Shaping a minibinder against an HTH cro/C1-type domain-containing protein

An aspartate stands out at the rim of this binding site, a charged residue beside a long, mostly hydrophobic stretch of helices. It belongs to the target, an HTH cro/C1-type domain-containing protein from an unclassified Sporosarcina.

Target sequence: MDIGKFLRQCRKDHGMKQEELAFALNINQSDVSKIERGEKYPALDIFRNWTVQTQAIDLGIAFLYGTEILNTLPDIINTMSTMVAGIIHLF

Starting binder, 89 residues: SKVMKKLQEDAKEAKARLEELKKLGLVSDGWLAFAAEEYQKFSDAVDKVSKMKLTKEQEKEVAKELVKYAKVVFAVLSILERRAEKAMQ

Predicted complex (target, then binder):
Amino acid sequence: MDIGKFLRQCRKDHGMKQEELAFALNINQSDVSKIERGEKYPALDIFRNWTVQTQAIDLGIAFLYGTEILNTLPDIINTMSTMVAGIIHLF
Amino acid sequence: SKVMKKLQEDAKEAKARLEELKKLGLVSDGWLAFAAEEYQKFSDAVDKVSKMKLTKEQEKEVAKELVKYAKVVFAVLSILERRAEKAMQ
Repeated sequence: MDIGKFLRQCRKDHGMKQEELAFALNINQSDVSKIERGEKYPALDIFRNWTVQTQAIDLGIAFLYGTEILNTLPDIINTMSTMVAGIIHLF
Repeated sequence: SKVMKKLQEDAKEAKARLEELKKLGLVSDGWLAFAAEEYQKFSDAVDKVSKMKLTKEQEKEVAKELVKYAKVVFAVLSILERRAEKAMQ
């Protein structure tokens, strides 16, 4: 689950509309929509406040830590198994 | 190796706990999907590493990261199990 889909799940599970969350975060609703679709990457303070407003801080911490570990794993595997030729753009 | 065997056992445990959460029906489908994706990423990584030709040193390094990720998967499951328990009250 990418960061946009994760944050959308937080909002939907908490029962907030995009406009309600945008007001709570003091950002435009278009920014909420773009972040959820992956068209804009949220700043860390926006991510944190988003999980606060949607009562998902615990899941947000788990998501961020898990993402960091997985980013490290692909690099280790690529270095060991495929050298440079195994360039993986796991965008 | 012993650490990779343990990680494979962890993946089986995580799957069983996820299936139990699904049966309870007390956690939203979106959070079940999140847990399922985290489990699947972990399970796929363990499976991929178990099939690689790694030195003992390389395996030890990768296994350290997989152990950390196992803790993330179990943390997610524990959080959702707690939410399910609260919903029973």

Nothing here is measured: all structures and outcomes come from computational prediction.

That aspartate, the target's Asp13, forms hydrogen bonds with binder Ser28 and Trp31 and a salt bridge with binder Arg83. From there, the binder's second and third helices run past target Leu59 and Leu70 toward Met80. Each variant carries substitutions in the binder and is compared with the parent, the best design so far.

Variant 1 changes glycine 30 to serine and glutamate 61 to arginine. Gly30 grazes target Met1 and Gln9, while Glu61 rests against target Met80. As modeled, the pair appears to impair binding severely, and the parent stays. Ser30 gains a hydrogen bond to target Gln9, and Arg61 lies against target Ile76 and Met80. These added contacts do not explain the loss.

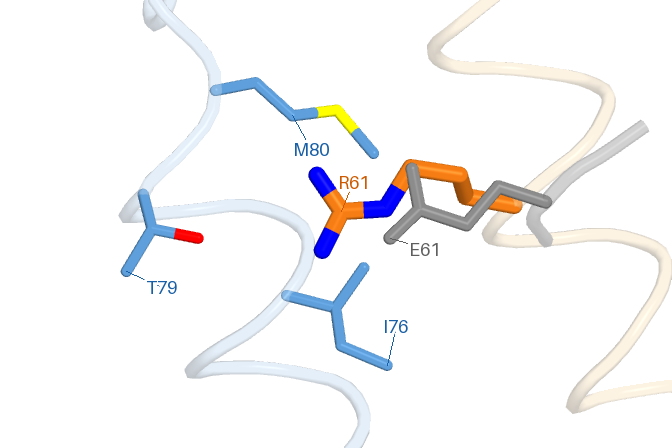
Glutamate 61 to arginine, with the old side chain gray, the new one orange, and target Ile76, Thr79 and Met80 blue. Dashes in these pictures mark polar contacts in a single prediction; a bond that most other predictions lack is treated as absent in the text.

Variant 2 changes glutamate 37 to tyrosine, leucine 66 to phenylalanine, tyrosine 69 to arginine and isoleucine 79 to valine. Glu37 hydrogen-bonds to the backbone of target Met1, and Leu66 brushes target Leu73. Tyr69 covers target Gly66, Ile69 and Leu70, and Ile79 meets target Asp58 and Leu59. Predicted binding strength is far lower than the parent's. The binder cannot be placed reliably. A charge at the hydrophobic contact of position 69 is one possible cause among several.

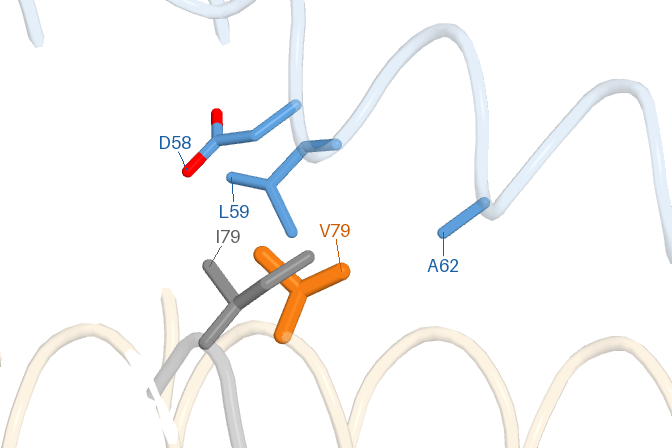
Isoleucine 79 to valine, beside target Asp58, Leu59 and Ala62.

Variant 3 changes methionine 52 to threonine and arginine 83 to leucine. Met52, in a loop, just reaches target Ile77. Arg83 forms salt bridges with target Asp13 and Asp58 and hydrogen-bonds to the backbone of target Gln55. Computed affinity falls steeply relative to the parent. No dependable complex emerges, plausibly because leucine cannot pair with the aspartates, although neither substitution is tested alone.

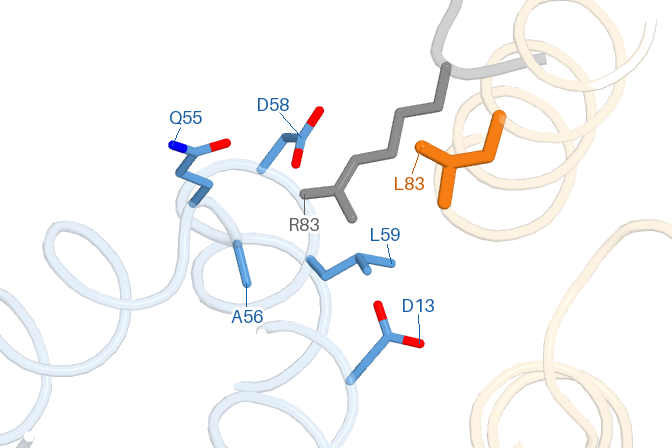
Arginine 83 to leucine, beside target Asp13, Gln55 and Asp58.

Variant 4 changes alanine 45 to tyrosine and lysine 48 to glutamine. Both sit on the second helix without lasting target contact. The interface is predicted to bind better, and this becomes the parent. Tyr45 spreads over target Leu70, Leu73 and Ile77, while Gln48 only skims that isoleucine. The ring probably covers hydrophobic surface that alanine cannot reach, though the gain belongs to the pair.

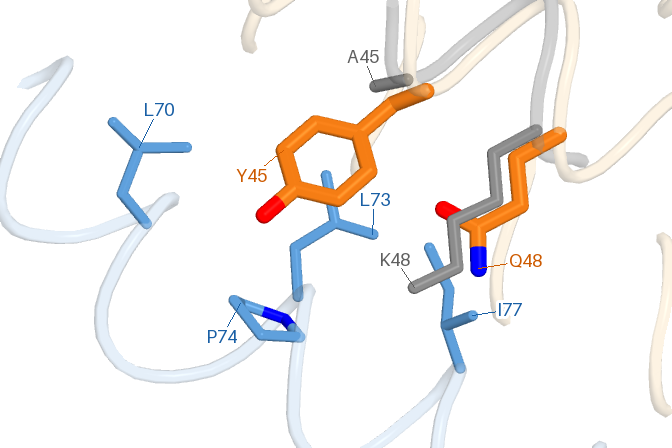
Alanine 45 to tyrosine and lysine 48 to glutamine, with target Leu70, Leu73 and Ile77.

Variant 5 changes glutamate 61 to isoleucine and alanine 87 to lysine, both on the third helix. In this parent, Glu61 lightly touches target Ile76 and Met80, and Ala87 has no regular partner. Predicted affinity goes up, and both substitutions carry forward. Ile61 settles against target Met80, while Lys87 stays off the interface. A nonpolar neighbor likely suits methionine better than a carboxylate does, but the lysine may also contribute.

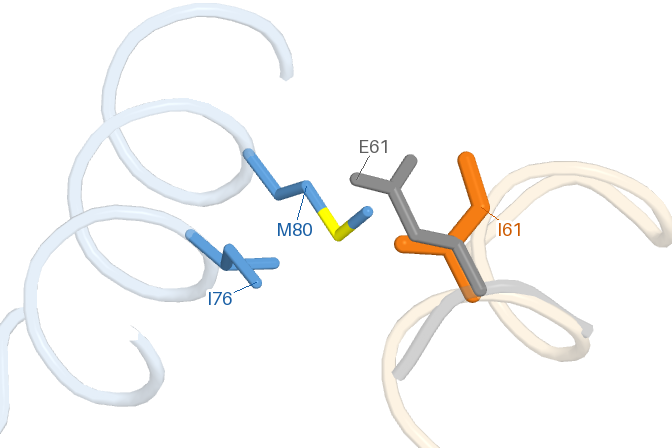
Glutamate 61 to isoleucine, with target Ile76 and Met80.

Variant 6 changes methionine 52 to glycine and valine 72 to tryptophan. Met52 now lies on target Ile77 and Met80, and Val72 on target Tyr65 and Gly66. The modeled combination appears to weaken binding greatly. Its position on the target is uncertain. Tryptophan may be too large so close to the target helix, and glycine removes a hydrophobic contact while possibly loosening the loop.

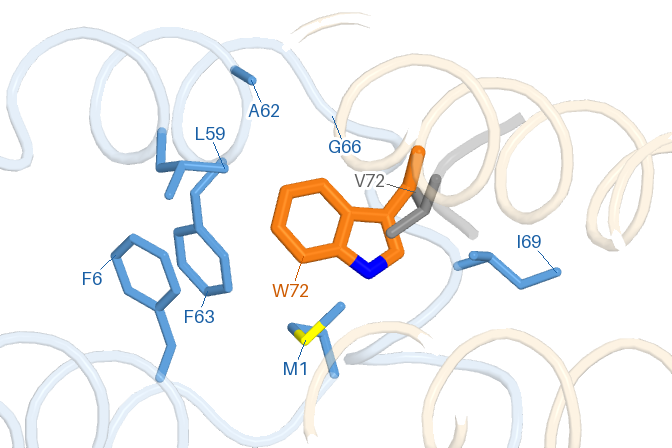
Valine 72 to tryptophan, among target Leu59, Ala62, Phe63 and Gly66.

Variant 7 changes glutamate 38 to tyrosine and lysine 51 to methionine on the second helix. Glu38 grazes target Met1, and Lys51 makes no persistent contact. Predicted binding strength seems about level with the parent, which is kept. Tyr38 hydrogen-bonds to the backbone of target Phe63 and meets target Gly66, while Met51 remains free. Binder Val72 gains target Ala62, but binder Tyr69 loses target Gly66, so gains and losses may cancel.

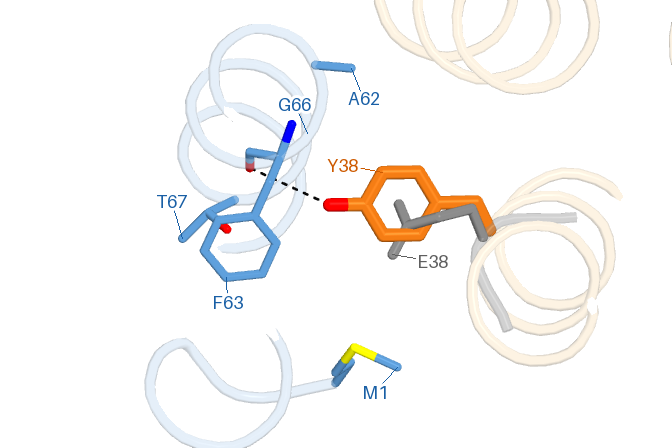
Glutamate 38 to tyrosine, near target Met1, Phe63 and Gly66.

Variant 8 changes isoleucine 61 to valine, tyrosine 69 to alanine, isoleucine 79 to tyrosine and leucine 80 to phenylalanine. Along the third helix, Ile61 meets target Met80, Tyr69 covers the patch around target Ile69, and Ile79 and Leu80 flank target Leu59. Expected affinity falls far below the parent's. No trustworthy arrangement is found. Shrinking the first two side chains may leave gaps, while enlarging the others may cause crowding.

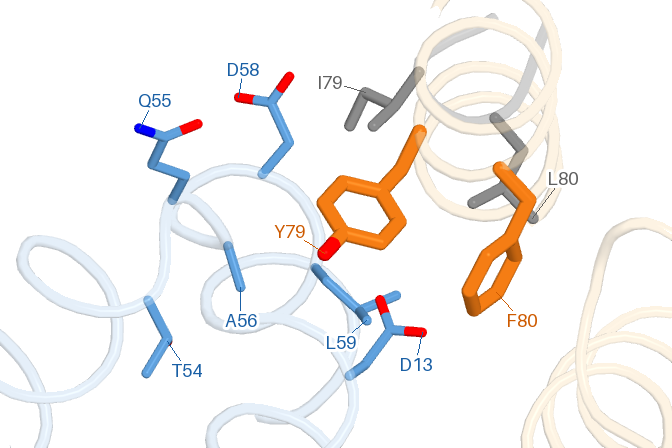
Isoleucine 79 to tyrosine and leucine 80 to phenylalanine, near target Asp13, Asp58 and Leu59.

Variant 9 changes glutamate 65 to aspartate and leucine 66 to alanine. Glu65 skims target Ile69, Thr72, Leu73 and Ile76, and Leu66 brushes the same leucine. The interface is computed to bind much worse. Neither shorter residue keeps contact, and the binder shifts. Its Arg83 picks up target Leu59, but its Lys41 loses target Leu70 and its Tyr45 loses target Leu73 and Ile77. Lightly touching residues may thus help seat their neighbors.

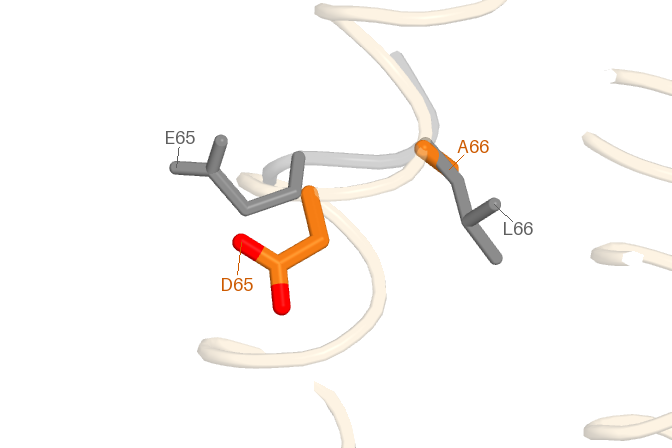
Glutamate 65 to aspartate and leucine 66 to alanine, with the old binder laid onto the new pose.

Variant 10 changes phenylalanine 34 to lysine and lysine 51 to arginine. Phe34 nestles among target Met1, Phe6, Leu59 and Phe63, whereas Lys51 lies outside the interface. Predicted affinity goes down sharply. Neither new residue holds a contact, and binder Glu37 loses its hydrogen bond and packing with target Met1. The likely reason is that charged lysine cannot replace a ring in a hydrophobic pocket.

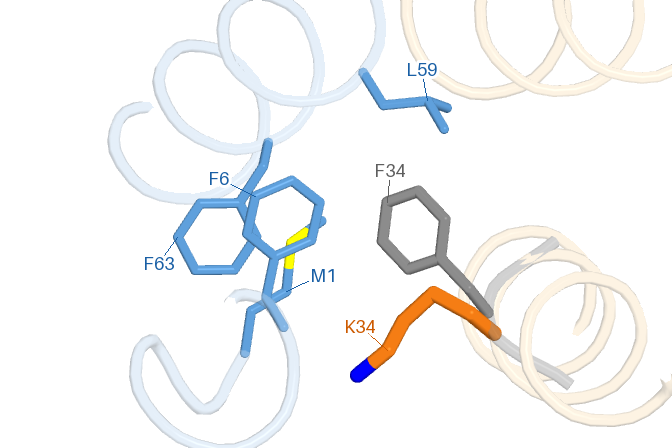
Phenylalanine 34 to lysine, with target Met1, Phe6, Leu59 and Phe63.

Variant 11 changes glycine 30 to asparagine, glutamine 58 to tryptophan, lysine 68 to tryptophan and tyrosine 69 to methionine. Gly30 grazes target Met1 and Gln9, and Gln58 meets target Met80. Lys68 lies along target Tyr65 and Ile69, beside the patch under binder Tyr69. In the model, this set appears to impair binding severely. The placement is too uncertain to assign blame, though two added tryptophans may be hard to accommodate.

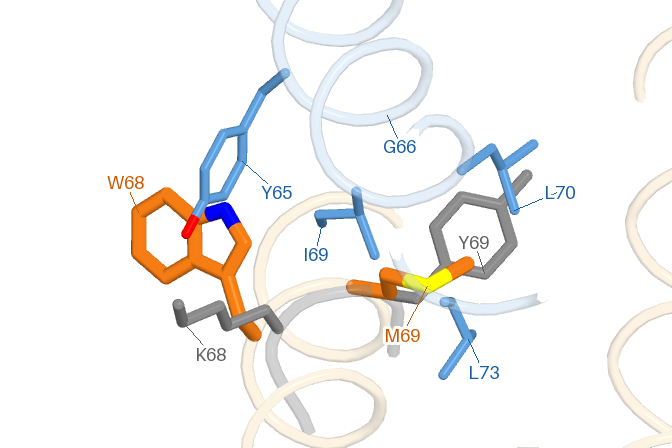
Tyrosine 69 to methionine and lysine 68 to tryptophan, laid onto the parent's pose beside target Tyr65, Ile69 and Leu70.

Variant 12 changes alanine 11 to valine, lysine 41 to histidine, lysine 53 to proline and tyrosine 69 to leucine. Ala11 is off the interface, Lys41 meets target Leu70, Lys53 brushes target Val84, and Tyr69 covers target Gly66, Ile69 and Leu70. Predicted binding strength seems higher, making this the new parent. Val11, His41 and Pro53 mirror their predecessors' contacts. Leu69 keeps target Ile69 and Leu70, and binder Glu65 now presses on target Leu73. Leucine may let the helices sit closer, or proline may stiffen the loop, but no substitution is isolated.

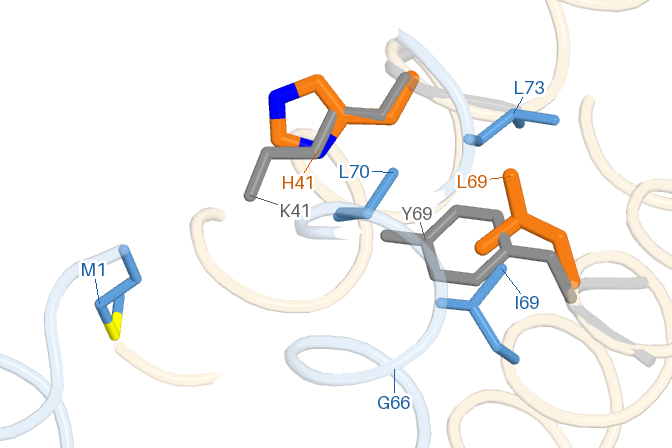
Tyrosine 69 to leucine and lysine 41 to histidine, with target Ile69, Leu70 and Leu73.

Variant 13 changes phenylalanine 34 to asparagine and valine 62 to serine. Phe34 fills its hydrophobic pocket, and Val62 rests on target Met80. Modeled affinity falls heavily relative to the parent. Asn34 retains only target Met1, Ser62 hardly reaches target Met80, and binder Leu80 loses target Leu59. Small polar residues probably give up too much nonpolar packing, despite new contacts from binder Gln48 and Met52 to target Ile77 and Ser81, respectively.

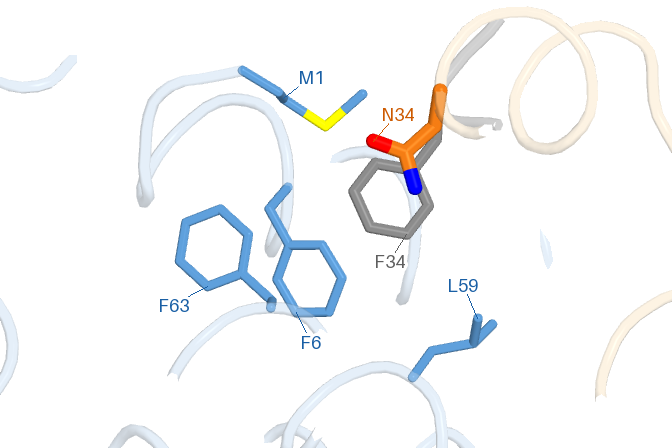
Phenylalanine 34 to asparagine, with target Met1, Phe6, Leu59 and Phe63.

Variant 14 changes tyrosine 45 to tryptophan and isoleucine 61 to serine. Tyr45 covers target Leu70, Leu73 and Ile77, and Ile61 meets target Met80. The interface is expected to bind worse. Trp45 trades target Leu70 for Pro74, and Ser61 only grazes target Ile76 and Met80. Binder Gln48, Leu66 and Val72 gain contacts, but these apparently cannot offset the altered ring, the thinner packing at position 61, or both.

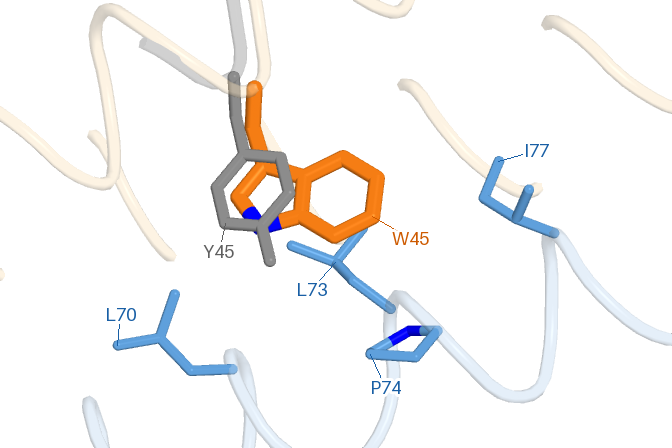
Tyrosine 45 to tryptophan, with target Leu70, Leu73, Pro74 and Ile77.

Variant 15 changes methionine 52 to phenylalanine, valine 76 to isoleucine, leucine 80 to glutamine and arginine 83 to serine. Met52 touches target Ile77, Val76 skims target Leu59 and Ala62, Leu80 rests on that leucine, and Arg83 bridges target Asp13 and Asp58. Predicted affinity goes down greatly. No reliable docking results. As in variant 3, losing the positive charge at position 83 is a plausible but unisolated cause.

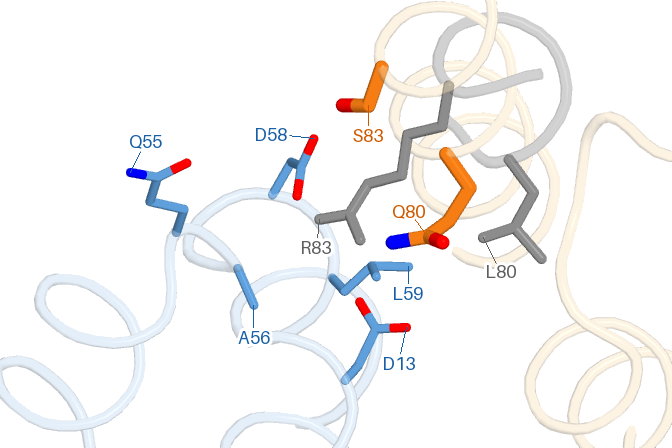
Arginine 83 to serine and leucine 80 to glutamine, laid onto the parent's pose near target Asp13, Asp58 and Leu59.

Variant 16 changes glutamate 38 to threonine and arginine 83 to lysine. Glu38 now brushes target Gly66 and Leu70, while Arg83 engages target Asp13, Asp58 and Gln55. The modeled pair appears to leave binding essentially unaffected, so the parent stays. Thr38 has no lasting contact, and Lys83 keeps only the salt bridge to target Asp13. This suggests that a positive charge matters more than arginine's whole network.

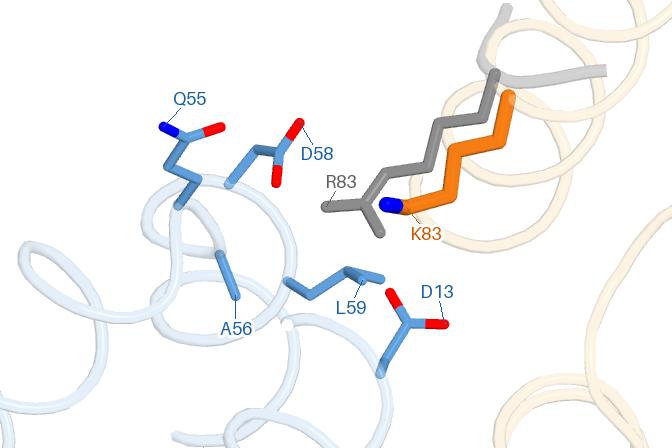
Arginine 83 to lysine, with target Asp13, Gln55 and Asp58.

Variant 17 changes glutamine 58 to glutamate and valine 72 to phenylalanine. Gln58 meets target Met80, and Val72 meets target Tyr65 and Gly66. Computed binding strength seems far lower than the parent's. Both positions keep their partners and Phe72 adds target Ala62, but binder Lys68 loses target Tyr65. Together with variant 6, this suggests limited room at position 72, although the new negative charge could also matter.

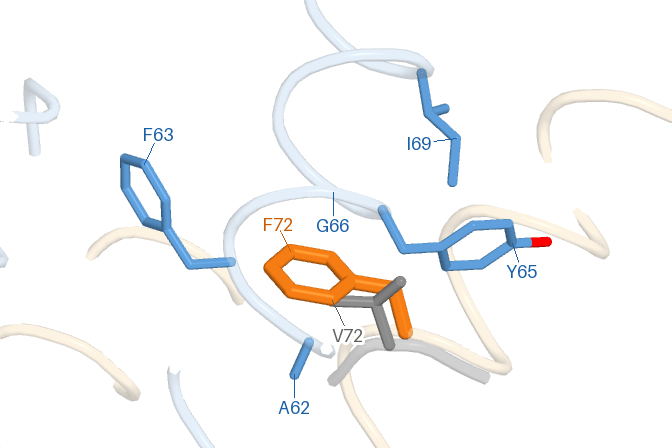
Valine 72 to phenylalanine, with target Ala62, Tyr65 and Gly66.

The best design overall is variant 12, which also carries the substitutions of variants 4 and 5. It is predicted to bind far better than the starting binder, with a confidently modeled interface.

Final sequence: SKVMKKLQEDVKEAKARLEELKKLGLVSDGWLAFAAEEYQHFSDYVDQVSKMPLTKEQEKIVAKELVKLAKVVFAVLSILERRAEKKMQ

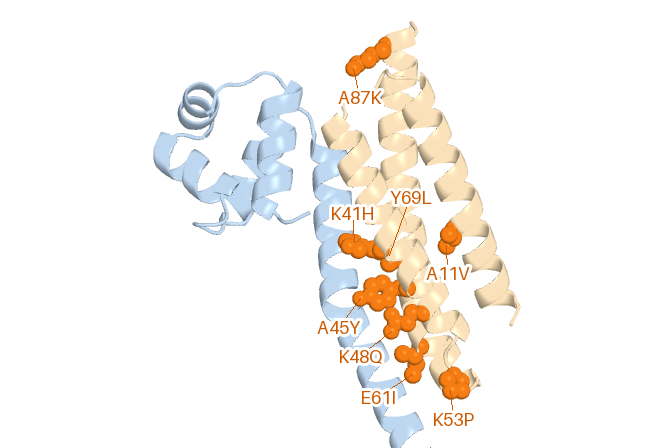
The final complex, with the target pale blue, the binder pale orange, and side chains that differ from the start as orange spheres.

The predictions favor a binder with a polar anchor at one end of a long hydrophobic face. Around target Asp13, that means a positive residue at binder position 83, arginine or lysine, alongside Ser28 and Trp31, which are never varied. Nearby, they favor binder Phe34 in the pocket of target Met1, Phe6, Leu59 and Phe63, with binder Ile79 and Leu80 flanking that leucine.

Farther along, the favored binder has a compact valine at 72, leucine at 69, tyrosine at 45, and nonpolar Ile61 and Val62 against target Met80. Because substitutions come in groups, each preference is an inference. The predictions argue against polar residues at binder position 34, aromatic bulk at 72, an uncharged residue at 83, and shortening 65 and 66 together.